# A minibinder for an Rrf2 family regulator, side chain by side chain

Let's begin with a proline. It sits in a loop, far along the chain from the rest of our binding site, yet the fold brings it up beside a helical surface rich in alanine and serine. It belongs to our target, an Rrf2 family transcriptional regulator from Pseudomonadota.

Here is the target: MKLSDGVEQAIHSVTLLAGLSPAGLLSAAALAEYHGVSPSYLLKHLQALSAAGILQTLPGPKGGYRLGRAPAEISLLDIVLAVEGAGPAFRCQEIRRRGPNPLPPGCAMLAGPCRINTAMQRAEQAYRAELRSVSIASIIADVSALDDGSIAKRSGSFLQAHERIPIQKA

And here is the starting minibinder, 68 residues long: NEKIRILKKLIRIVDGIIFDAHTRTYRKLGKNPDSKTTKKAVKKLRKIMKKGYAIKMKLKKELRKAQQ

Computed backbone of the complex, before any changes:
Amino acid sequence: MKLSDGVEQAIHSVTLLAGLSPAGLLSAAALAEYHGVSPSYLLKHLQALSAAGILQTLPGPKGGYRLGRAPAEISLLDIVLAVEGAGPAFRCQEIRRRGPNPLPPGCAMLAGPCRINTAMQRAEQAYRAELRSVSIASIIADVSALDDGSIAKRSGSFLQAHERIPIQKA
Amino acid sequence: NEKIRILKKLIRIVDGIIFDAHTRTYRKLGKNPDSKTTKKAVKKLRKIMKKGYAIKMKLKKELRKAQQ
């Protein structure tokens, strides 16, 4: 499984959105500004996260993005699957069936997946299990406990300046 | 099995306490970063986060033992 720049951008976006007030939203443009990335590329990832239920989007001039569920209910695996898809990183090409002297179709050694494929699938499942065990809330807790206040000030100032609050009537 | 369940629940509670203190910290810094009142409140909130993190690390150590 390749961790693209999209996964990194998605994790940071979800982490910043977790800091919004209960009624708050951030636009895709604001998220792109904070992370110094292309708004159009980031929008692709935000749409994938919304389709997976990780984010909620609201349309309109006061619209934007917020978390679709609590940070404790969003794992790193959830984000990776939303952005990169659920397909396996290793795909067995059945090399034993290819080339100038392939094994015959009925050969007992071909009855199941090869030992290399089995080992790689076990490694992938262990990797996925680790990602599933880490929530966004846990990451924020660790980062904030180690922060000297610089990250909190930077994030807080940005959210104060860019957070959109829908109009509430009395 | 019961011990593992309890340890996981306690870690989630501690993460919640740290997250709440974090949220309060950046809201105060976003509104009034330089006021004397803000600096005093943030210092208390950072103490909560550090104590919570220490507790979390102890709980994670116990969880690893229980899973062996």

Two binder helices meet the target, and the first lays Phe19 against that proline, Pro71. Every structure and outcome I describe is a model's prediction, with no experiment behind it. We compare each variant with the current lead, initially the starting design.

## I18S+R46H+K56Y

Binder Ile18 rests on target Ala141. On the second helix, Arg46 hydrogen-bonds to the backbone of target Asp147, while Lys56 engages target Ser138 and Asp142. For this variant, predicted affinity falls sharply. No reliable pose emerges, so we can only suspect the combined loss of packing and positive charge.

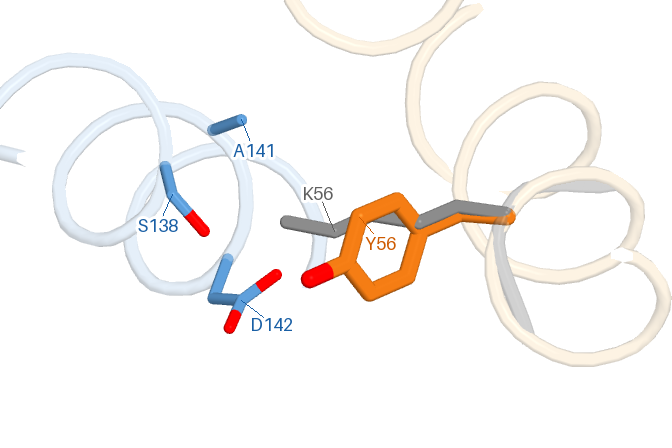
K56Y, overlaid on the earlier pose near target Ser138, Ala141 and Asp142, with the old side chain gray, the new one orange and target residues blue. Each close-up shows one of several predicted models, with close polar atoms joined by dashes; only those that persist from model to model count as bonds in the text.

## D15N+Y53W

Binder Asp15 lies against target Ser138, and Tyr53 covers target Asp142 and Ala145. If you make these mutations, modelled binding goes down. The binder can't be placed with confidence, and either the lost charge or the larger ring could be responsible.

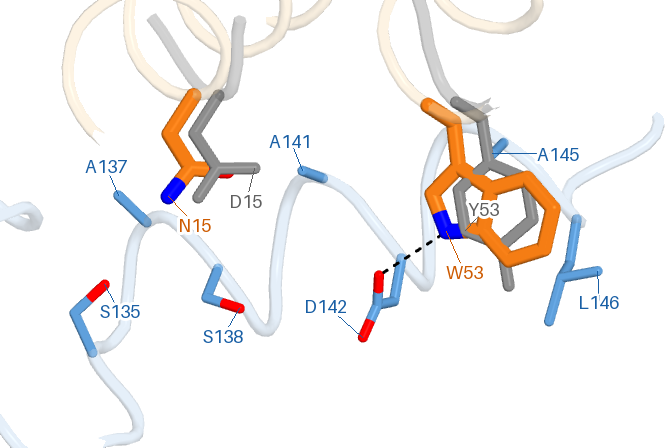
Y53W and D15N, with target residues including Ser138, Asp142 and Ala145.

## I18M+M49L

Binder Ile18 touches target Ala141, and Met49, on the second helix, touches target Ser144. These mutations shift predicted binding favorably, and we carry both forward. Met18 keeps the alanine contact, while Leu49 spans target Ser144 and Ala145. Binder Phe19 also gains target Ala137. The helices may sit more snugly, though we can't divide the credit.

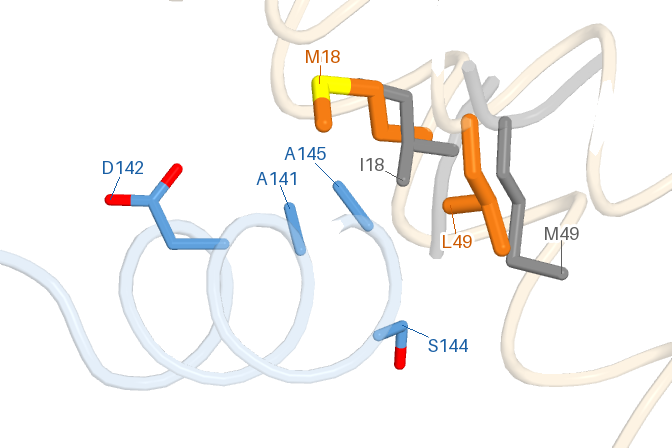
M49L and I18M beside target Ala141, Ser144 and Ala145.

## R27K+L49M

Binder Arg27 hydrogen-bonds to the backbone of target Leu20, and Leu49 sits on target Ser144 and Ala145. With this pair included, the binder is expected to underperform the current lead. Met49 keeps the same partners, but Lys27 only grazes target Ser21. Losing the backbone bond may contribute, as may methionine's flexibility.

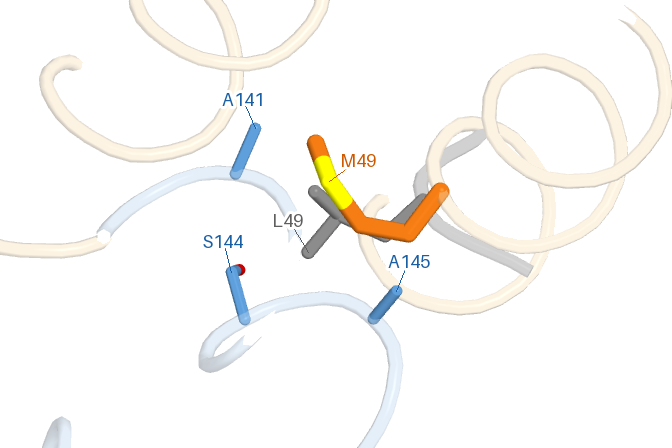
L49M beside target Ala141, Ser144 and Ala145.

## H22A+Y26Q+T37N

Binder His22 contacts target Ile140 and hydrogen-bonds to Ser144. Binder Tyr26 spreads from target Gly19 to Leu159, bonding to Ser155, while Thr37 on the second helix has no lasting partner. This variant binds far better, the model predicts, and becomes the current lead.

Ala22 merely brushes target Ser144, Gln26 keeps the bond to target Ser155, and Asn37 stays unengaged. So the result improves even as contacts disappear. Perhaps smaller side chains relieve crowding along the first helix.

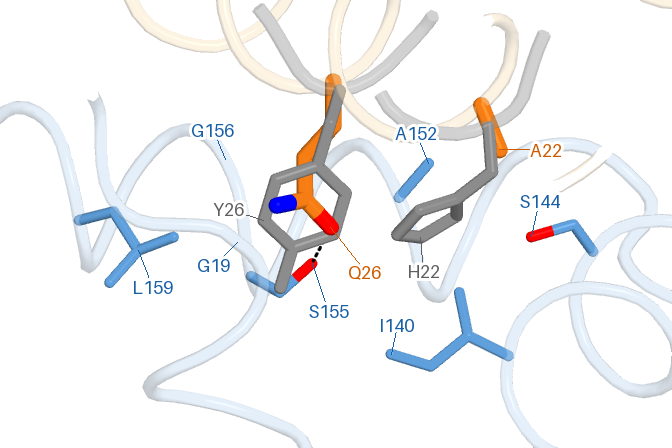
Y26Q and H22A, with target residues including Ile140, Ser144 and Ser155.

## D15Y+F19I+L29Y

Along the binder's first helix, Asp15 hydrogen-bonds to target Ser138, Phe19 nestles among target Ala18, Pro71, Ala137 and Ile140, and Leu29 meets target Ala152. Computed affinity falls far below the current lead's. There is no trustworthy pose. Removing the ring from that hydrophobic patch is a plausible cause, but two other mutations come with it.

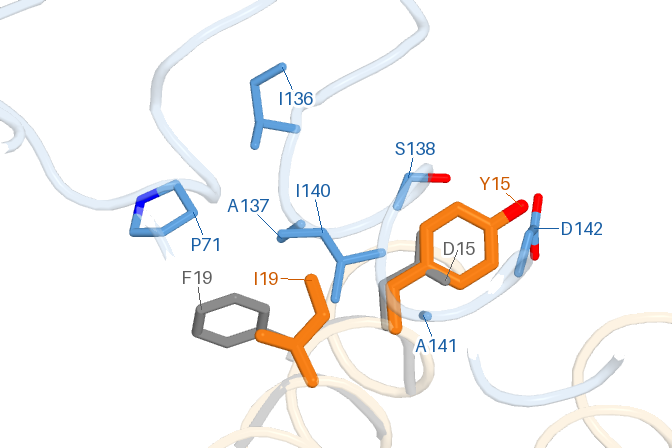
F19I and D15Y, overlaid on the earlier pose near target Pro71, Ser138 and Ile140.

## T23W+G30T

Binder Thr23 skims target Ala18 and Gly19, and Gly30 skims target Gly156, Ser157 and Gln160. Enlarge both, and predicted binding goes down. Trp23 bonds to the target backbone at Gly19 and Leu20, and Thr30 at Ala152. But the binder moves and its Asp15 leaves target Ser138, so the new bonds may come at the expense of overall fit.

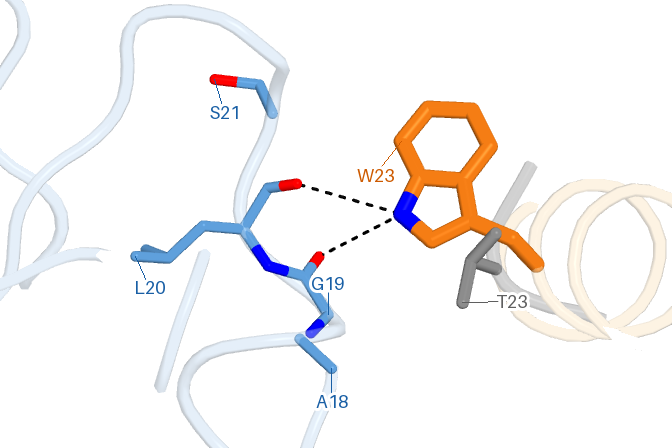
T23W beside target Ala18, Gly19, Leu20 and Ser21.

## Q26Y

Binder Gln26 hydrogen-bonds to target Ser155 and lies against Gly156. Putting tyrosine back shifts modelled binding very unfavorably. It now bonds to target Ser144 and leans on Ala152. This single mutation shows that glutamine is preferred in this background, probably because it reaches Ser155 without a ring to accommodate.

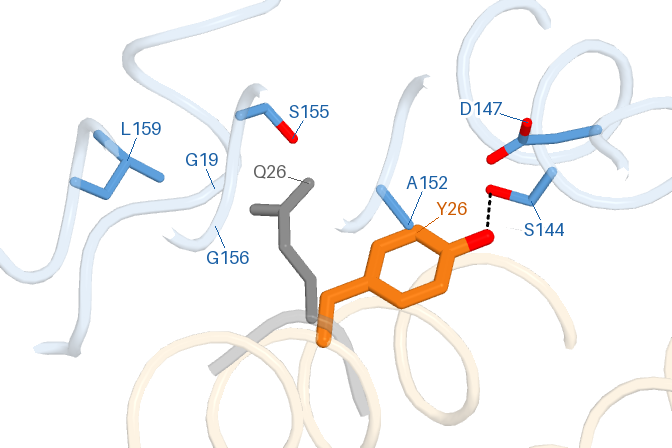
Q26Y, with target residues including Ser144, Ala152 and Ser155.

## Q26I+K56E

Binder Gln26 holds target Ser155, while Lys56 bonds to target Ser138 and forms a salt bridge with Asp142. With these mutations, the binder is predicted to trail the current lead badly. The pose changes, Ile26 touches target Ala152, and Glu56 finds no stable partner. Isoleucine's side chain cannot hydrogen-bond, and the target aspartate likely repels glutamate.

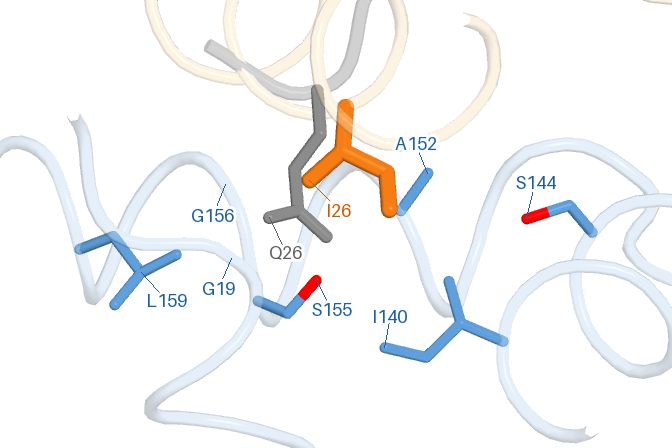
Q26I, with target residues including Ala152, Ser155 and Gly156.

## F19E

Now binder Phe19 changes alone, in its patch of target Ala18, Pro71, Ala137 and Ile140. By prediction, this variant binds far worse. The model settles on no dependable pose, which fits the expected cost of putting a charge on a nonpolar surface.

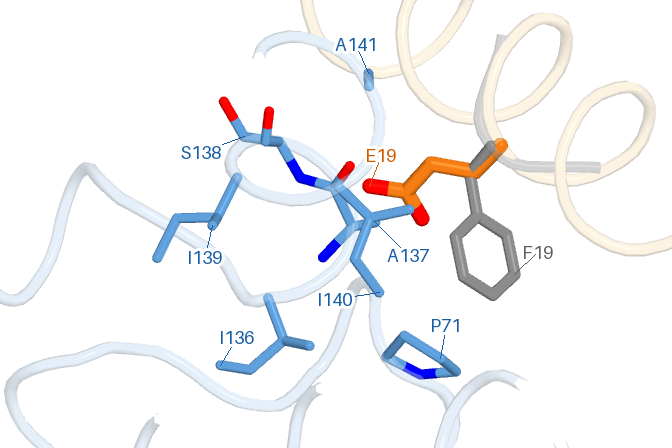
F19E, overlaid on the earlier pose near target Pro71, Ala137 and Ile140.

## M18H+K56N

Binder Met18 covers target Ala141, and Lys56 links target Ser138 and Asp142. For this variant, predicted affinity drops steeply. His18 still reaches the alanine, but Asn56 makes no lasting contact, and binder Asp15 loses its bond to Ser138. I suspect the broken polar cluster, without being able to clear the histidine.

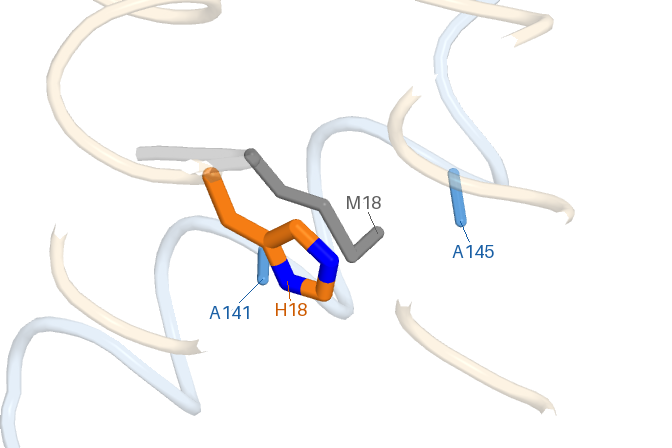
M18H beside target Ala141 and Ala145.

## Y53R

In the current lead, Tyr53 rests on target Ala145. If you put arginine there, computed binding stays about level, and we keep tyrosine. Arg53 forms a salt bridge with target Asp142, while the binder shifts and its Asp15 trades target Ser138 for Ser135. The gains and losses seem to cancel.

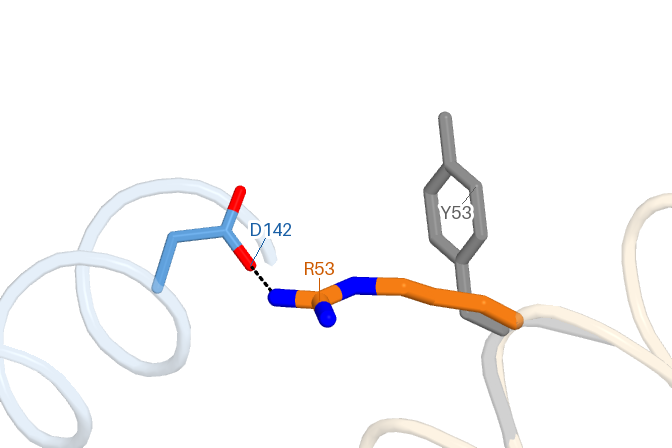
Y53R beside target Asp142, with the old binder overlaid on the new pose.

## L29Y

Binder Leu29, late in the first helix, touches target Ala152. Tyrosine here shifts predicted binding favorably, and this variant becomes the current lead. The ring covers target Ala152 and Lys153, plausibly a broader resting surface, and binder Arg46 regains its bond to the backbone of target Asp147. So the earlier triple containing L29Y probably suffers from its other mutations.

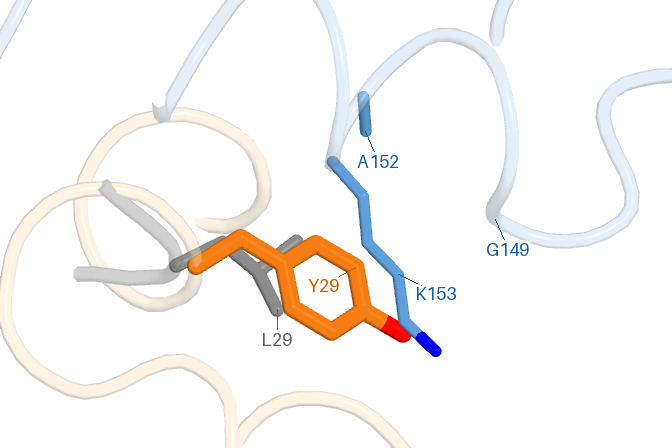
L29Y beside target Gly149, Ala152 and Lys153.

## F19M+K50Y

Binder Phe19 now contacts target Pro71, Ala137 and Ile140, and Lys50 hydrogen-bonds to the backbone of target Ala145. With both replaced, the binder is expected to fall far short of the current lead. No convincing pose results. Hydrophobicity alone may not suffice at position 19, though losing the lysine could matter too.

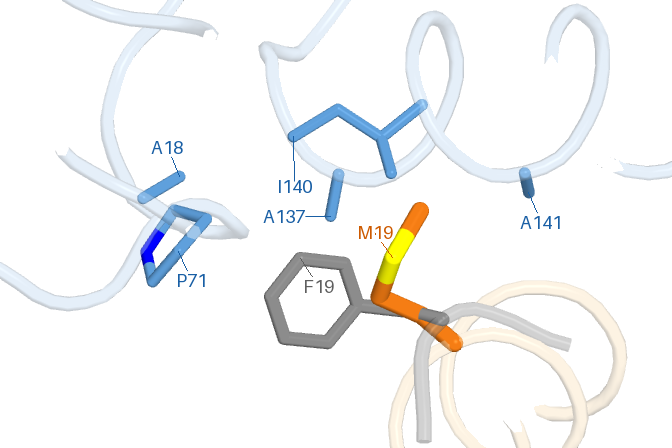
F19M, overlaid on the earlier pose near target Pro71, Ala137 and Ile140.

## Y29I+G30R+Y53R

Binder Tyr29 covers target Ala152 and Lys153, Gly30 lies lightly by target Gly156, and Tyr53 spans target Asp142, Ala145 and Leu146. In the model, this variant binds much worse. The binder shifts, Ile29 misses target Lys153, Arg30 presses on target Gly156, and Arg53 pairs with target Asp142. Since Y53R alone is roughly neutral in the previous lead, suspicion falls on the other two.

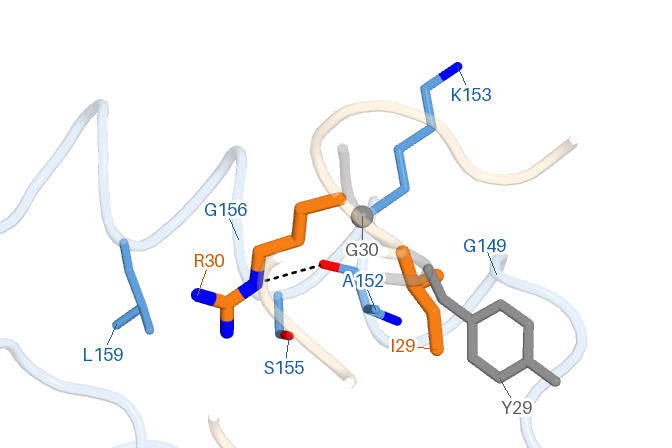
Y29I and G30R near target Ala152, Lys153 and Gly156, with the old binder overlaid on the new pose.

## L49I

Binder Leu49 sits against target Ser144 and Ala145. For its isomer, predicted affinity falls a long way. Ile49 contacts target Ala141 and Ala145, the binder moves, and its Asp15 leaves target Ser138. Branching next to the backbone may be enough to unsettle the fit between helices.

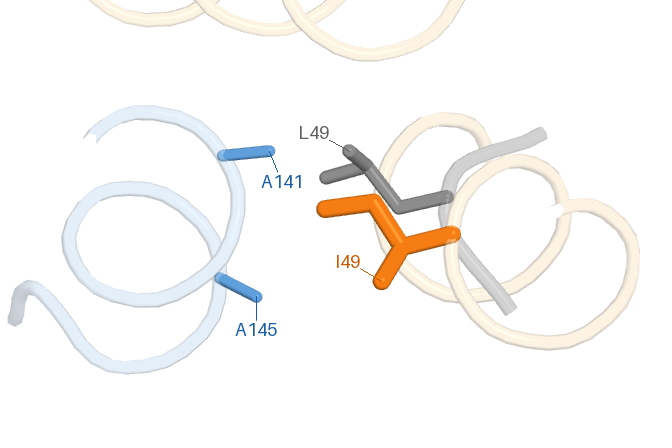
L49I near target Ala141 and Ala145, with the old binder overlaid on the new pose.

## D15E+R46E+K50E

Binder Asp15 bonds to target Ser138, while Arg46 and Lys50 bond to the target backbone at Asp147 and Ala145. Make all three glutamate, and modelled binding goes down heavily. The pose is unresolved, but chemistry suggests a reason: glutamate cannot donate those backbone bonds, and it brings negative charge toward target Asp147 and Asp148.

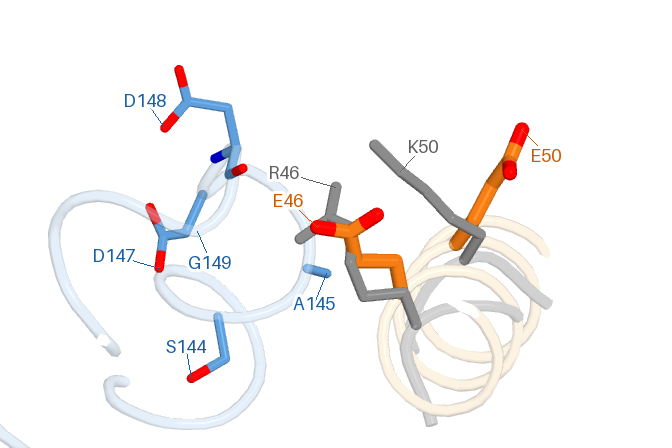
R46E and K50E, overlaid on the earlier pose near target Ala145, Asp147 and Asp148.

## G30S

Binder Gly30 makes only glancing contact with target Gly156, Ser157 and Gln160. Serine here shifts predicted binding strongly for the worse. It meets target Gly156, and farther along the binder Asp15 loses its bond to target Ser138. Apparently the helices pass too closely for even a small side chain, consistent with the threonine and arginine variants.

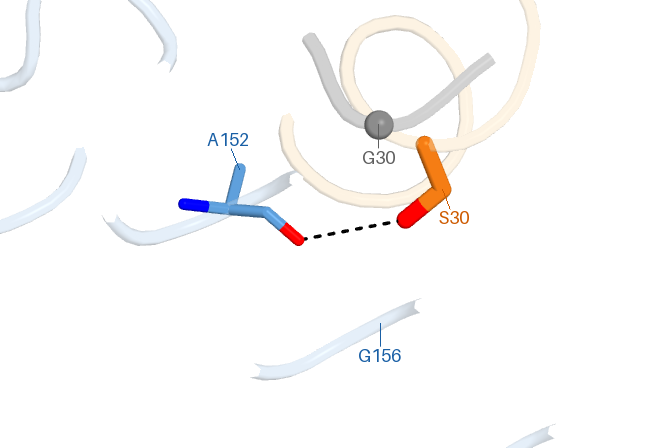
G30S near target Ala152 and Gly156, with the old binder overlaid on the new pose.

## S35D

Binder Ser35 lies in the loop between the helices, with no persistent target contact. With aspartate there, the binder is predicted to underperform the current lead by a wide margin. Asp35 has no steady partner either, yet binder Asp15 and Lys56 lose their bonds to target Ser138. The local contacts don't explain this result.

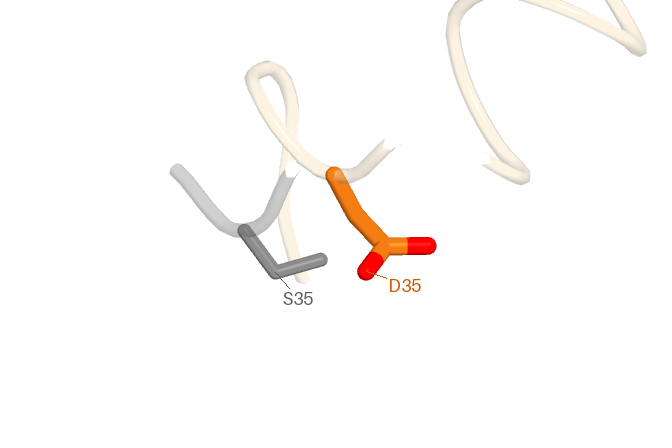
S35D, with no target residue near enough to draw.

## What this target asks of a binder

The best design overall carries I18M+H22A+Y26Q+L29Y+T37N+M49L. It is predicted to bind far better than the start, with a confidently modelled interface.

Here is its sequence: NEKIRILKKLIRIVDGIMFDAATRTQRKYGKNPDSKNTKKAVKKLRKILKKGYAIKMKLKKELRKAQQ

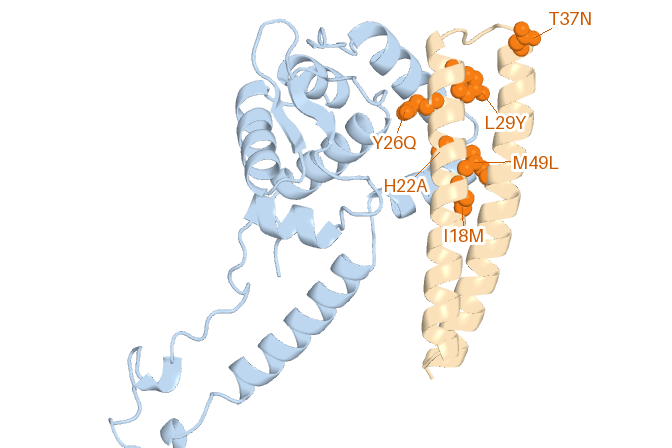
The whole final complex, with the target pale blue, the binder pale orange and side chains that differ from the start as orange spheres.

On the binder's first helix, the predictions favor phenylalanine at 19 against target Pro71, Ala137 and Ile140, glutamine at 26 bonding to target Ser155, and tyrosine at 29 across target Ala152 and Lys153. Binder Met18 and Ala22 belong to the best design, though neither is tested alone.

On the second helix, they favor leucine at 49 against target Ser144 and Ala145, while position 53 appears to tolerate tyrosine or arginine. Grouped mutations suggest keeping positive hydrogen-bond donors at 46, 50 and 56, facing the target's backbone and aspartates. The bond from binder Asp15 to target Ser138 is a useful, if imperfect, sign of a favored pose.

Finally, the predictions argue against a negative charge at binder position 19 or 35, isoleucine at 49, and replacing glycine at 30. Added contacts often accompany a worse prediction here, so they favor close, uncrowded packing that lets both helices stay seated.